# Designing a nanobody against the flagellar protein FliT

The target was the flagellar protein FliT from Limnohabitans: MPSQLIDYYRAIETTSSSMLESAKLGAWEAVIQSEGACAILISQLRHHSQNHALSIEDRHEKRRIMLQILRNDAQIRIMMDPWLEDLEKVMHGGNLVLN

The starting nanobody, numbered sequentially along its chain, was: QVQLVESGGGLVQPGGRLRLSCAASGFPSSPNAMQWYRQSPGTERELVAAIFIRFGLTDYGDSVKGRFTISRDNAKTTVYLEMNSLKPEDTATYYCSAIYRNVDYWGRGTQVTVSS

This is the structural model for those sequences.
Amino acid sequence: MPSQLIDYYRAIETTSSSMLESAKLGAWEAVIQSEGACAILISQLRHHSQNHALSIEDRHEKRRIMLQILRNDAQIRIMMDPWLEDLEKVMHGGNLVLN
Amino acid sequence: QVQLVESGGGLVQPGGRLRLSCAASGFPSSPNAMQWYRQSPGTERELVAAIFIRFGLTDYGDSVKGRFTISRDNAKTTVYLEMNSLKPEDTATYYCSAIYRNVDYWGRGTQVTVSS
Repeated sequence: MPSQLIDYYRAIETTSSSMLESAKLGAWEAVIQSEGACAILISQLRHHSQNHALSIEDRHEKRRIMLQILRNDAQIRIMMDPWLEDLEKVMHGGNLVLN
Repeated sequence: QVQLVESGGGLVQPGGRLRLSCAASGFPSSPNAMQWYRQSPGTERELVAAIFIRFGLTDYGDSVKGRFTISRDNAKTTVYLEMNSLKPEDTATYYCSAIYRNVDYWGRGTQVTVSS
């Protein structure tokens, strides 16, 4: 068996975690590469899932994995939009209040 | 202010179809995920469908898999729930939920009634 369906989710989780670490280091080229790798894995997952279903145990693991990917994405997006965070700090520090 | 506004609910006969919409507004950027939950009187809320907005990954509750499809618009501010082959047990209030920076946001719900 080359890969089970759950292994695609695990690979996506690993890639998401690597993307977060790259974002923490400001390594934006690596972030872009990791995003591309996620897209490839998701395409493979969709193709593989046409012929397979997850077991009950694997559905629980899928749910945990999806939550972790969500948490990673939240942190990555904060780092990918530092201009909005910096602008908010500058505007508050300059006594400009935005609605 | 963050708002989630559901629409598209209504009365439909068994075997019918409906499309629900949930429009998200007031978020500084698109939510990380959006979900549909449903609740019938006397029951707990159950997950119907979820979509990760950035990556497009989806998940479905067991009772609706194969019949319902979640999708998002190009602007990533609206999600849809295409409901096919509706059954009386799909009767419920359907709630839209958004996850933004690990905080859950909820809409007010839209009623779906499947009856002869």

All the structures and outcomes here came from computer models, and none was checked by experiment.

## Round 1: T58S

We begin in CDR2 with T58S, which left predicted binding essentially unchanged relative to our first reference, the starting design. Threonine had made a hydrogen bond to the target's K62 through its backbone, and serine kept it, although the pose shifted. A backbone bond needs no particular side chain, which may be why the methyl group was dispensable.

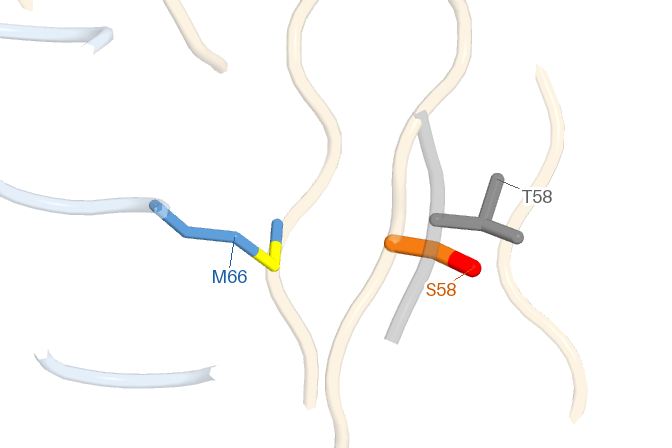
T58S beside the target's M66, with the old side chain in gray, the new one in orange and target residues in blue. Throughout, dashed lines are the polar contacts of just the one model drawn; the discussion ignores those that don't recur across predictions.

## Round 2: S29Y+A33M+F52W

S29Y+A33M+F52W ranked lower than the reference. In CDR1, Y29 reached the target's D81 and L84, where serine had only grazed R77, and M33 lay against L70 as alanine had. In CDR2, phenylalanine had covered the target's M66, I69 and L70, but tryptophan met only I69.

The pose moved, and the binder lost T58's backbone bond, D59's salt bridge to target R63 and R101's contact with target I78. Added bulk may have displaced it, though we cannot single out one swap.

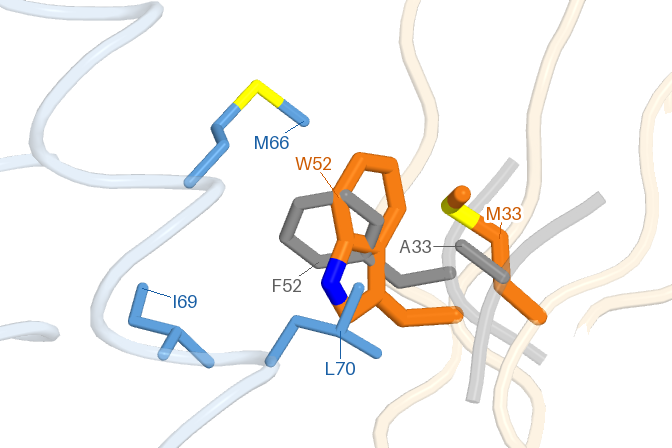
F52W and A33M with the target's M66, I69 and L70.

## Round 3: S29E

With S29E, the calculation had no real preference. Glutamate turned this CDR1 position's faint contact with target R77 into a salt bridge, but also put a negative charge close to target D81. Attraction and repulsion plausibly cancelled, so notice that a new salt bridge has to be judged along with its neighbors.

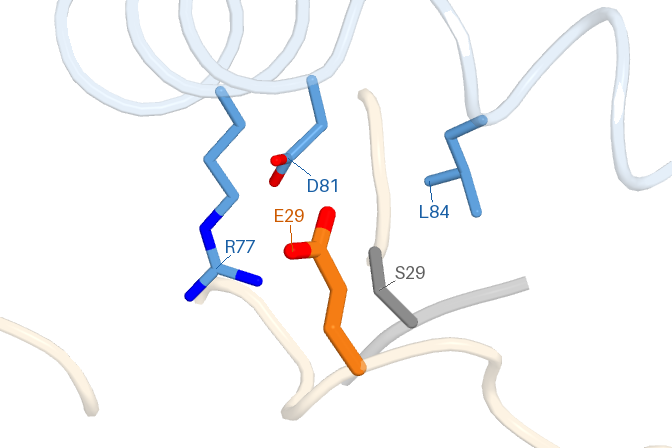
S29E near the target's R77, D81 and L84.

## Round 4: N32R+F52M+R101L

The calculation disfavored N32R+F52M+R101L, a swap in each CDR. N32 had made a hydrogen bond to target D73 and touched A74, F52 had covered the hydrophobic patch around target M66, and R101 had rested on target I78. The model could not place the variant reliably, so there were no new contacts to explain the drop.

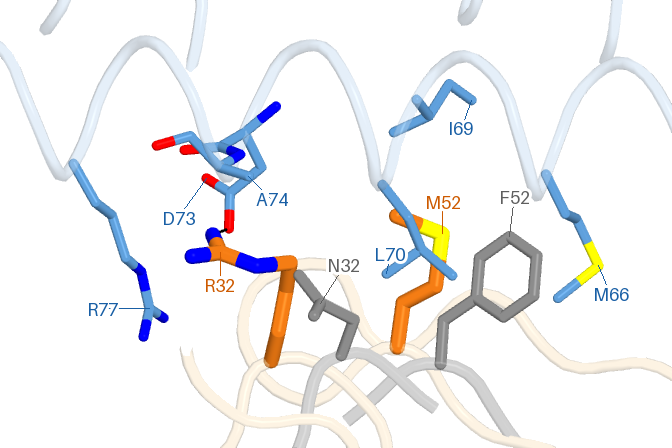
N32R and F52M with the target's M66, I69, L70, D73, A74 and R77.

## Round 5: S29R+N32F+R101H

Predicted binding was reduced by S29R+N32F+R101H, and the binder's placement was uncertain. In CDR1, phenylalanine could not supply N32's side-chain hydrogen bond to target D73, and R29 put a positive charge where serine had brushed target R77. In CDR3, histidine shortened the side chain that had reached target I78. Any of these could have mattered.

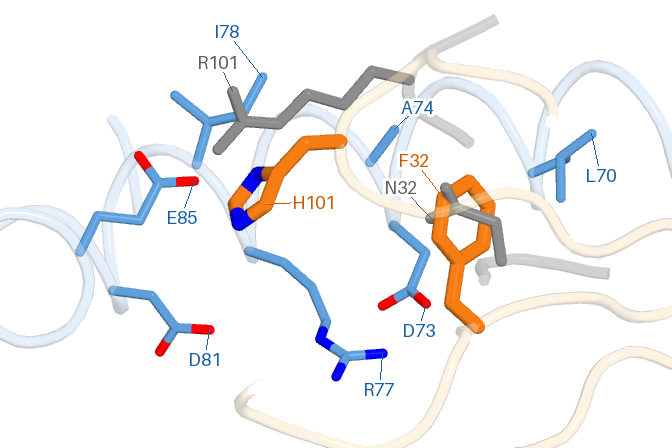
R101H and N32F amid target residues including D73, R77 and I78.

## Round 6: F55Y

Back in CDR2, F55Y ranked level with the reference. Phenylalanine had leaned on the target's I42. Tyrosine kept that contact, extended to I69 and D73, and made a backbone hydrogen bond to R46. A ring with a hydroxyl is a reasonable fit where hydrophobic surface meets an acidic residue, yet the extra contacts brought no predicted gain.

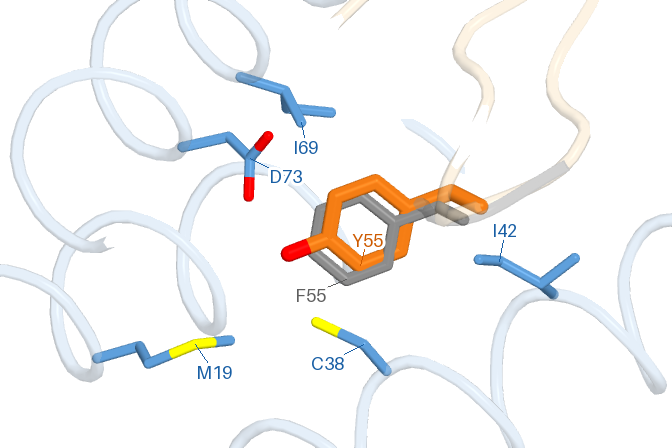
F55Y with the target's M19, C38, I42, I69 and D73.

## Round 7: S30A

S30A, in CDR1, was neither favored nor disfavored. Alanine preserved serine's backbone hydrogen bond to target R77, and the binder's N32 picked up a contact with target L70. As at position 58, the backbone seemed to be doing the work.

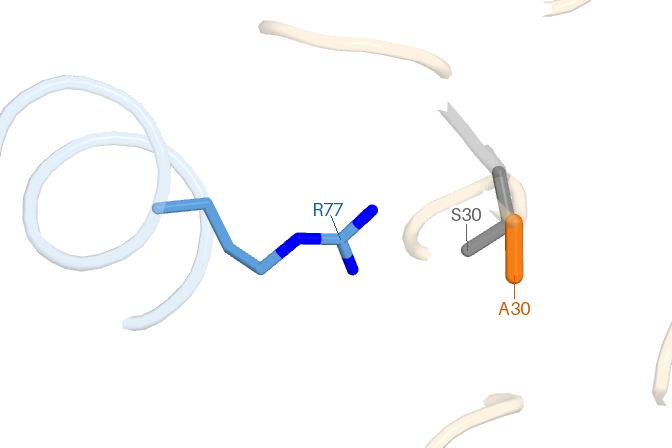
S30A next to the target's R77.

## Round 8: S30K+D59Y+R101E

S30K+D59Y+R101E ranked far lower, and no dependable pose emerged. D59, in CDR2, had formed salt bridges with the target's K62 and R63 while lying against K62 and M66, and tyrosine removed its charge. Meanwhile, K30 put a positive charge at the position bonded to target R77, and E101 reversed the charge of the residue on target I78. This round alone could not separate those effects.

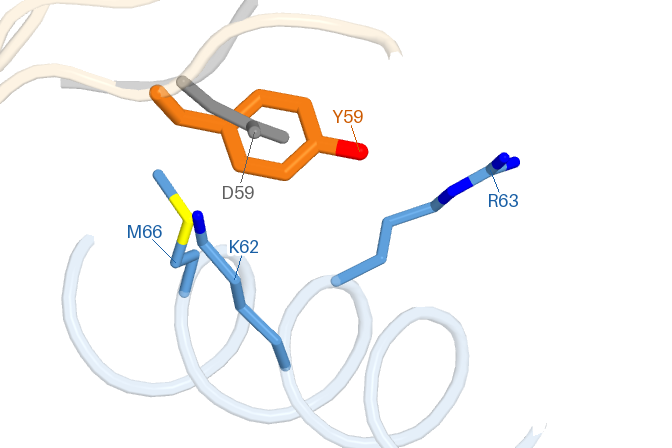
D59Y with the target's K62, R63 and M66.

## Round 9: D59N

On its own, D59N sharply reduced predicted binding. Asparagine is almost the same size and shape as aspartate, but being neutral it cannot form salt bridges with the target's K62 and R63. The model no longer settled on a trustworthy pose. We can infer that the negative charge mattered, and its loss may have been enough to explain the previous round too.

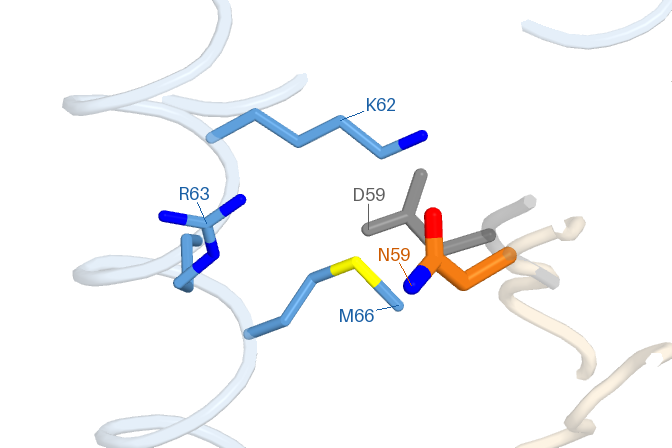
D59N facing the target's K62, R63 and M66.

## Round 10: R54T

R54T, also in CDR2, was disfavored by the calculation. Arginine had formed salt bridges with E35 and D73, acidic residues on the target's helices. Threonine has neither the charge nor the reach for that, and the variant's pose was uncertain. So this loop appeared to depend on charges of both signs, each matched to its own part of FliT.

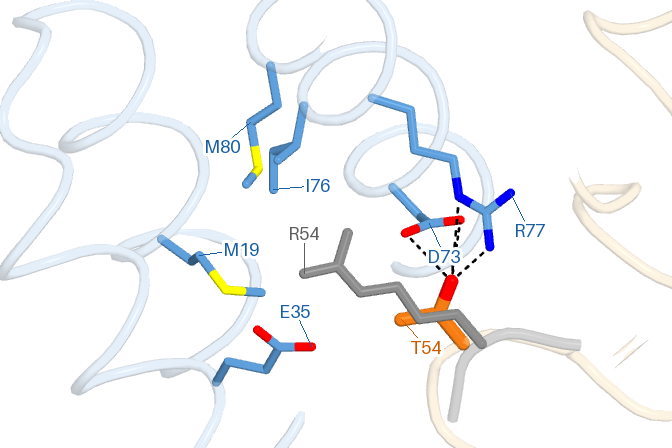
R54T among target residues including E35, D73 and R77.

## Round 11: S30I+F55Y+N102G

Together, S30I+F55Y+N102G left the ranking about where it was. I30 kept the backbone bond to target R77, and Y55 added the target's M19 and D73 to the existing I42 contact. In CDR3, glycine gave up asparagine's marginal contact with target R71, and elsewhere the binder's A33 came away from target L70. These changes were either minor or offset one another.

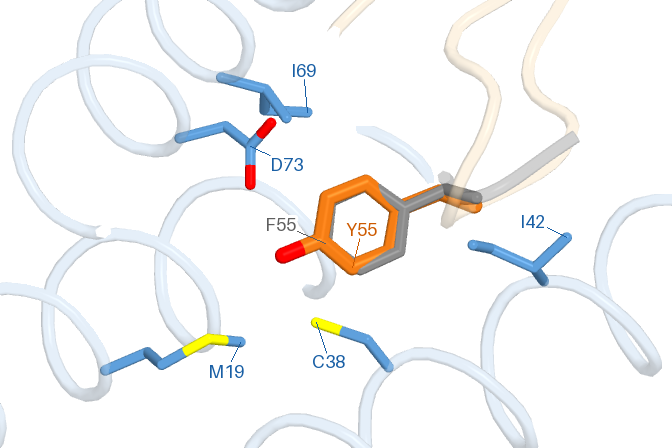
F55Y alongside the target's M19, C38, I42, I69 and D73.

## Round 12: L57T

The calculation strongly disfavored L57T. This CDR2 leucine had nestled against the target's I42, and with threonine the model found no convincing placement. Threonine is shorter and more polar, so the likely cost was hydrophobic contact with that helix.

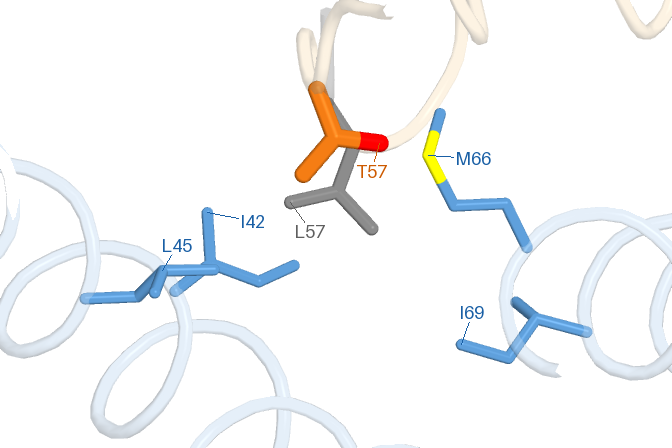
L57T with the target's I42, L45, M66 and I69.

## Round 13: N102G

Predicted binding was unchanged with N102G alone. Asparagine had only skimmed target R71, and glycine made no lasting contact. The binder's A33 again left target L70, suggesting that neither contact contributed much.

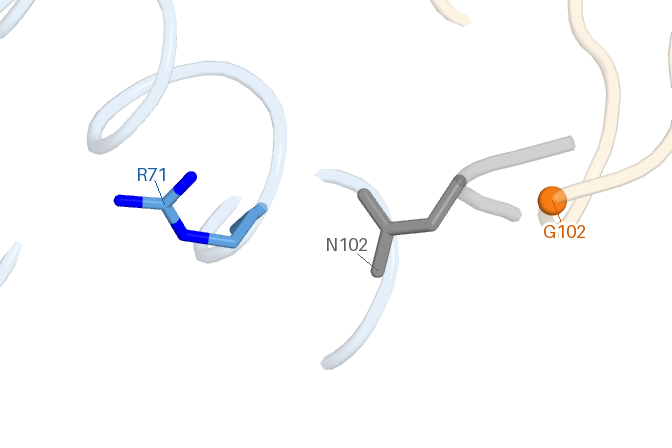
N102G near the target's R71.

## Round 14: N32S+R54H+L57Q

N32S+R54H+L57Q fell far below the reference in the ranking and gave no reliable pose. Serine shortened the side chain that had bonded to target D73. Histidine, mostly neutral, replaced the arginine that had bridged target E35 and D73, and polar glutamine replaced the leucine on target I42. The result agreed with the single swaps at 54 and 57, though each swap's share remained unknown.

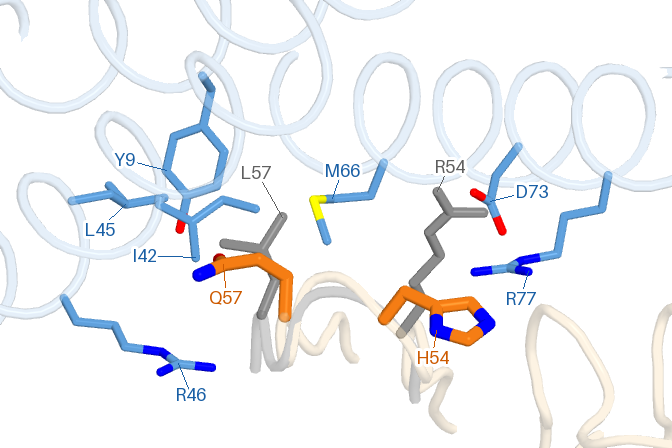
R54H and L57Q with target residues including I42, L45 and D73.

## Round 15: F52I

F52I greatly improved predicted binding, and this design became the new reference. Phenylalanine had touched the target's M66, I69 and L70. Isoleucine kept M66 and I69 but let go of L70, while the binder's R54 settled against its salt-bridge partner, target D73.

How could a smaller residue do so much better? Perhaps a compact, branched side chain let CDR2 seat more comfortably on the helix. That would fit the lower ranks with bulky tryptophan and unbranched methionine, but both came with other swaps, and the contacts alone did not explain the size of the gain.

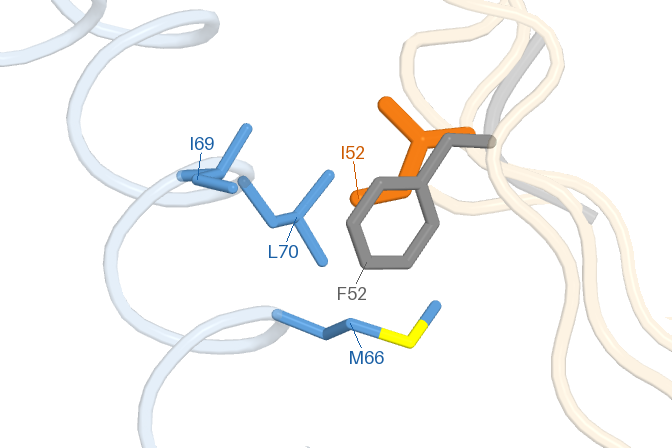
F52I against the target's M66, I69 and L70.

## Round 16: S30I+I52L+F55Y

Built on the F52I design, S30I+I52L+F55Y ranked higher and took over as the reference. L52 held the target's M66 and I69 and regained L70. Y55 kept the contacts that F55 had by then with target C38, I42 and I69, and added D73. I30 retained the backbone bond to target R77, but lost a further hydrogen bond that serine had made to it.

Elsewhere, the binder's framework residue D62 gained a salt bridge with target R63, while A33 left target L70 and R54 lost its close packing with target D73. Since S30I and F55Y had appeared in level-ranking rounds, it is tempting to credit leucine. But those rounds had F52, and I52L was never tried alone, so the credit went to the combination.

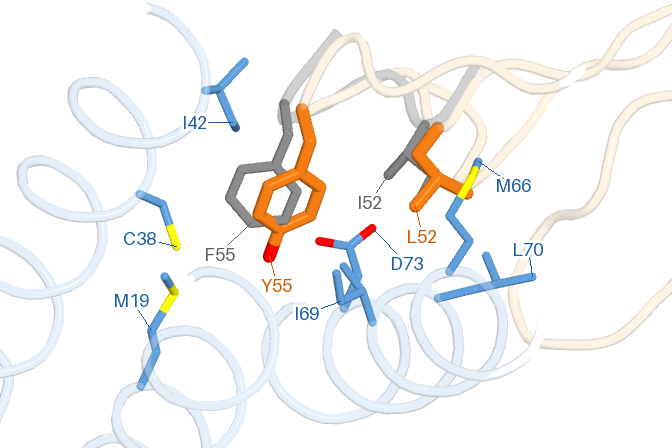
F55Y and I52L with target residues including C38, I42, M66, I69, L70 and D73.

## Round 17: P28Y

P28Y made no appreciable difference to predicted binding, and the reference stayed. Proline, in CDR1, had made no steady contact, whereas tyrosine reached the target's L84. However, the binder's D62 lost its salt bridge with target R63, which may have offset that hydrophobic contact.

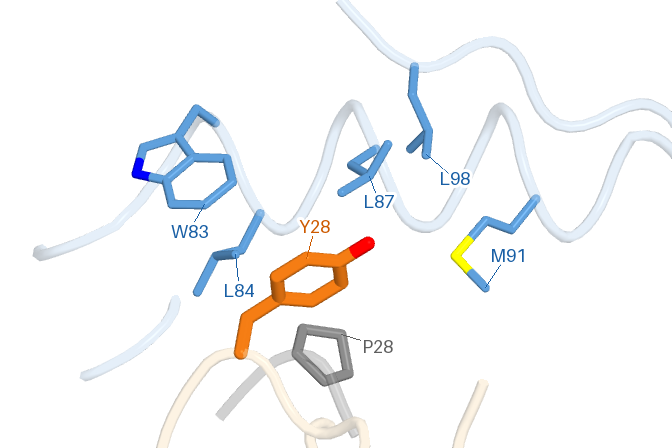
P28Y near the target's W83, L84, L87, M91 and L98.

## The resulting design

The best design overall came from round 16 and carried S30I+F52L+F55Y relative to the start. It ranked far higher than the starting nanobody, and its interface was predicted with confidence.

Its sequence was: QVQLVESGGGLVQPGGRLRLSCAASGFPSIPNAMQWYRQSPGTERELVAAILIRYGLTDYGDSVKGRFTISRDNAKTTVYLEMNSLKPEDTATYYCSAIYRNVDYWGRGTQVTVSS

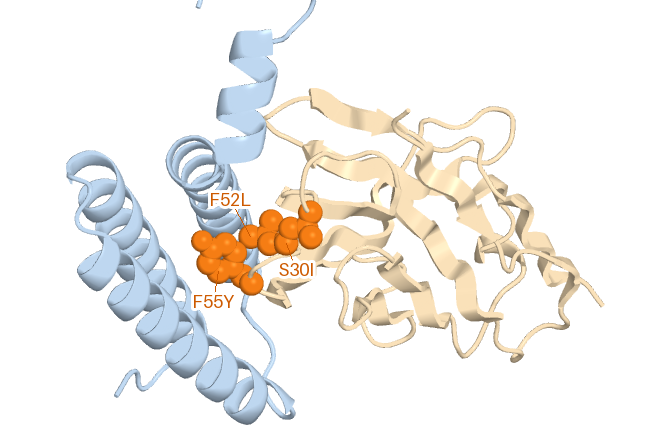
The whole final complex, with the target in pale blue, the binder in pale orange and side chains that differ from the start as orange spheres.

## What FliT asked of a binder

The predictions favored an interface carried mainly by CDR2, with hydrophobic side chains flanked by matched charges. At binder position 52, they preferred isoleucine or, in combination, leucine against the target's M66 and I69. Position 55 accepted either aromatic ring tried, with tyrosine finally spanning target C38, I42, I69 and D73. Position 57 did best as leucine, which began on target I42 and ended on I12.

For charge, the calculation favored keeping the binder's R54 opposite target E35 and D73, and its D59 opposite target K62 and R63. The framework's D62 added salt bridges to target R59 and R63. Binder positions 30 and 58 bonded through their backbones and tolerated some change, as did the peripheral 28, 29 and 102. The binder's N32, bonded to target D73, and R101, on target I78, seemed worth keeping, though they were only ever changed in combinations.

What should you avoid? The predictions argued against neutralizing 54 or 59, against polar residues at 57 and, less firmly, against more bulk at 52. They also gave little reward for simply adding contacts at the rim. The largest predicted gain came from a smaller hydrophobic side chain at a position already in the heart of the interface.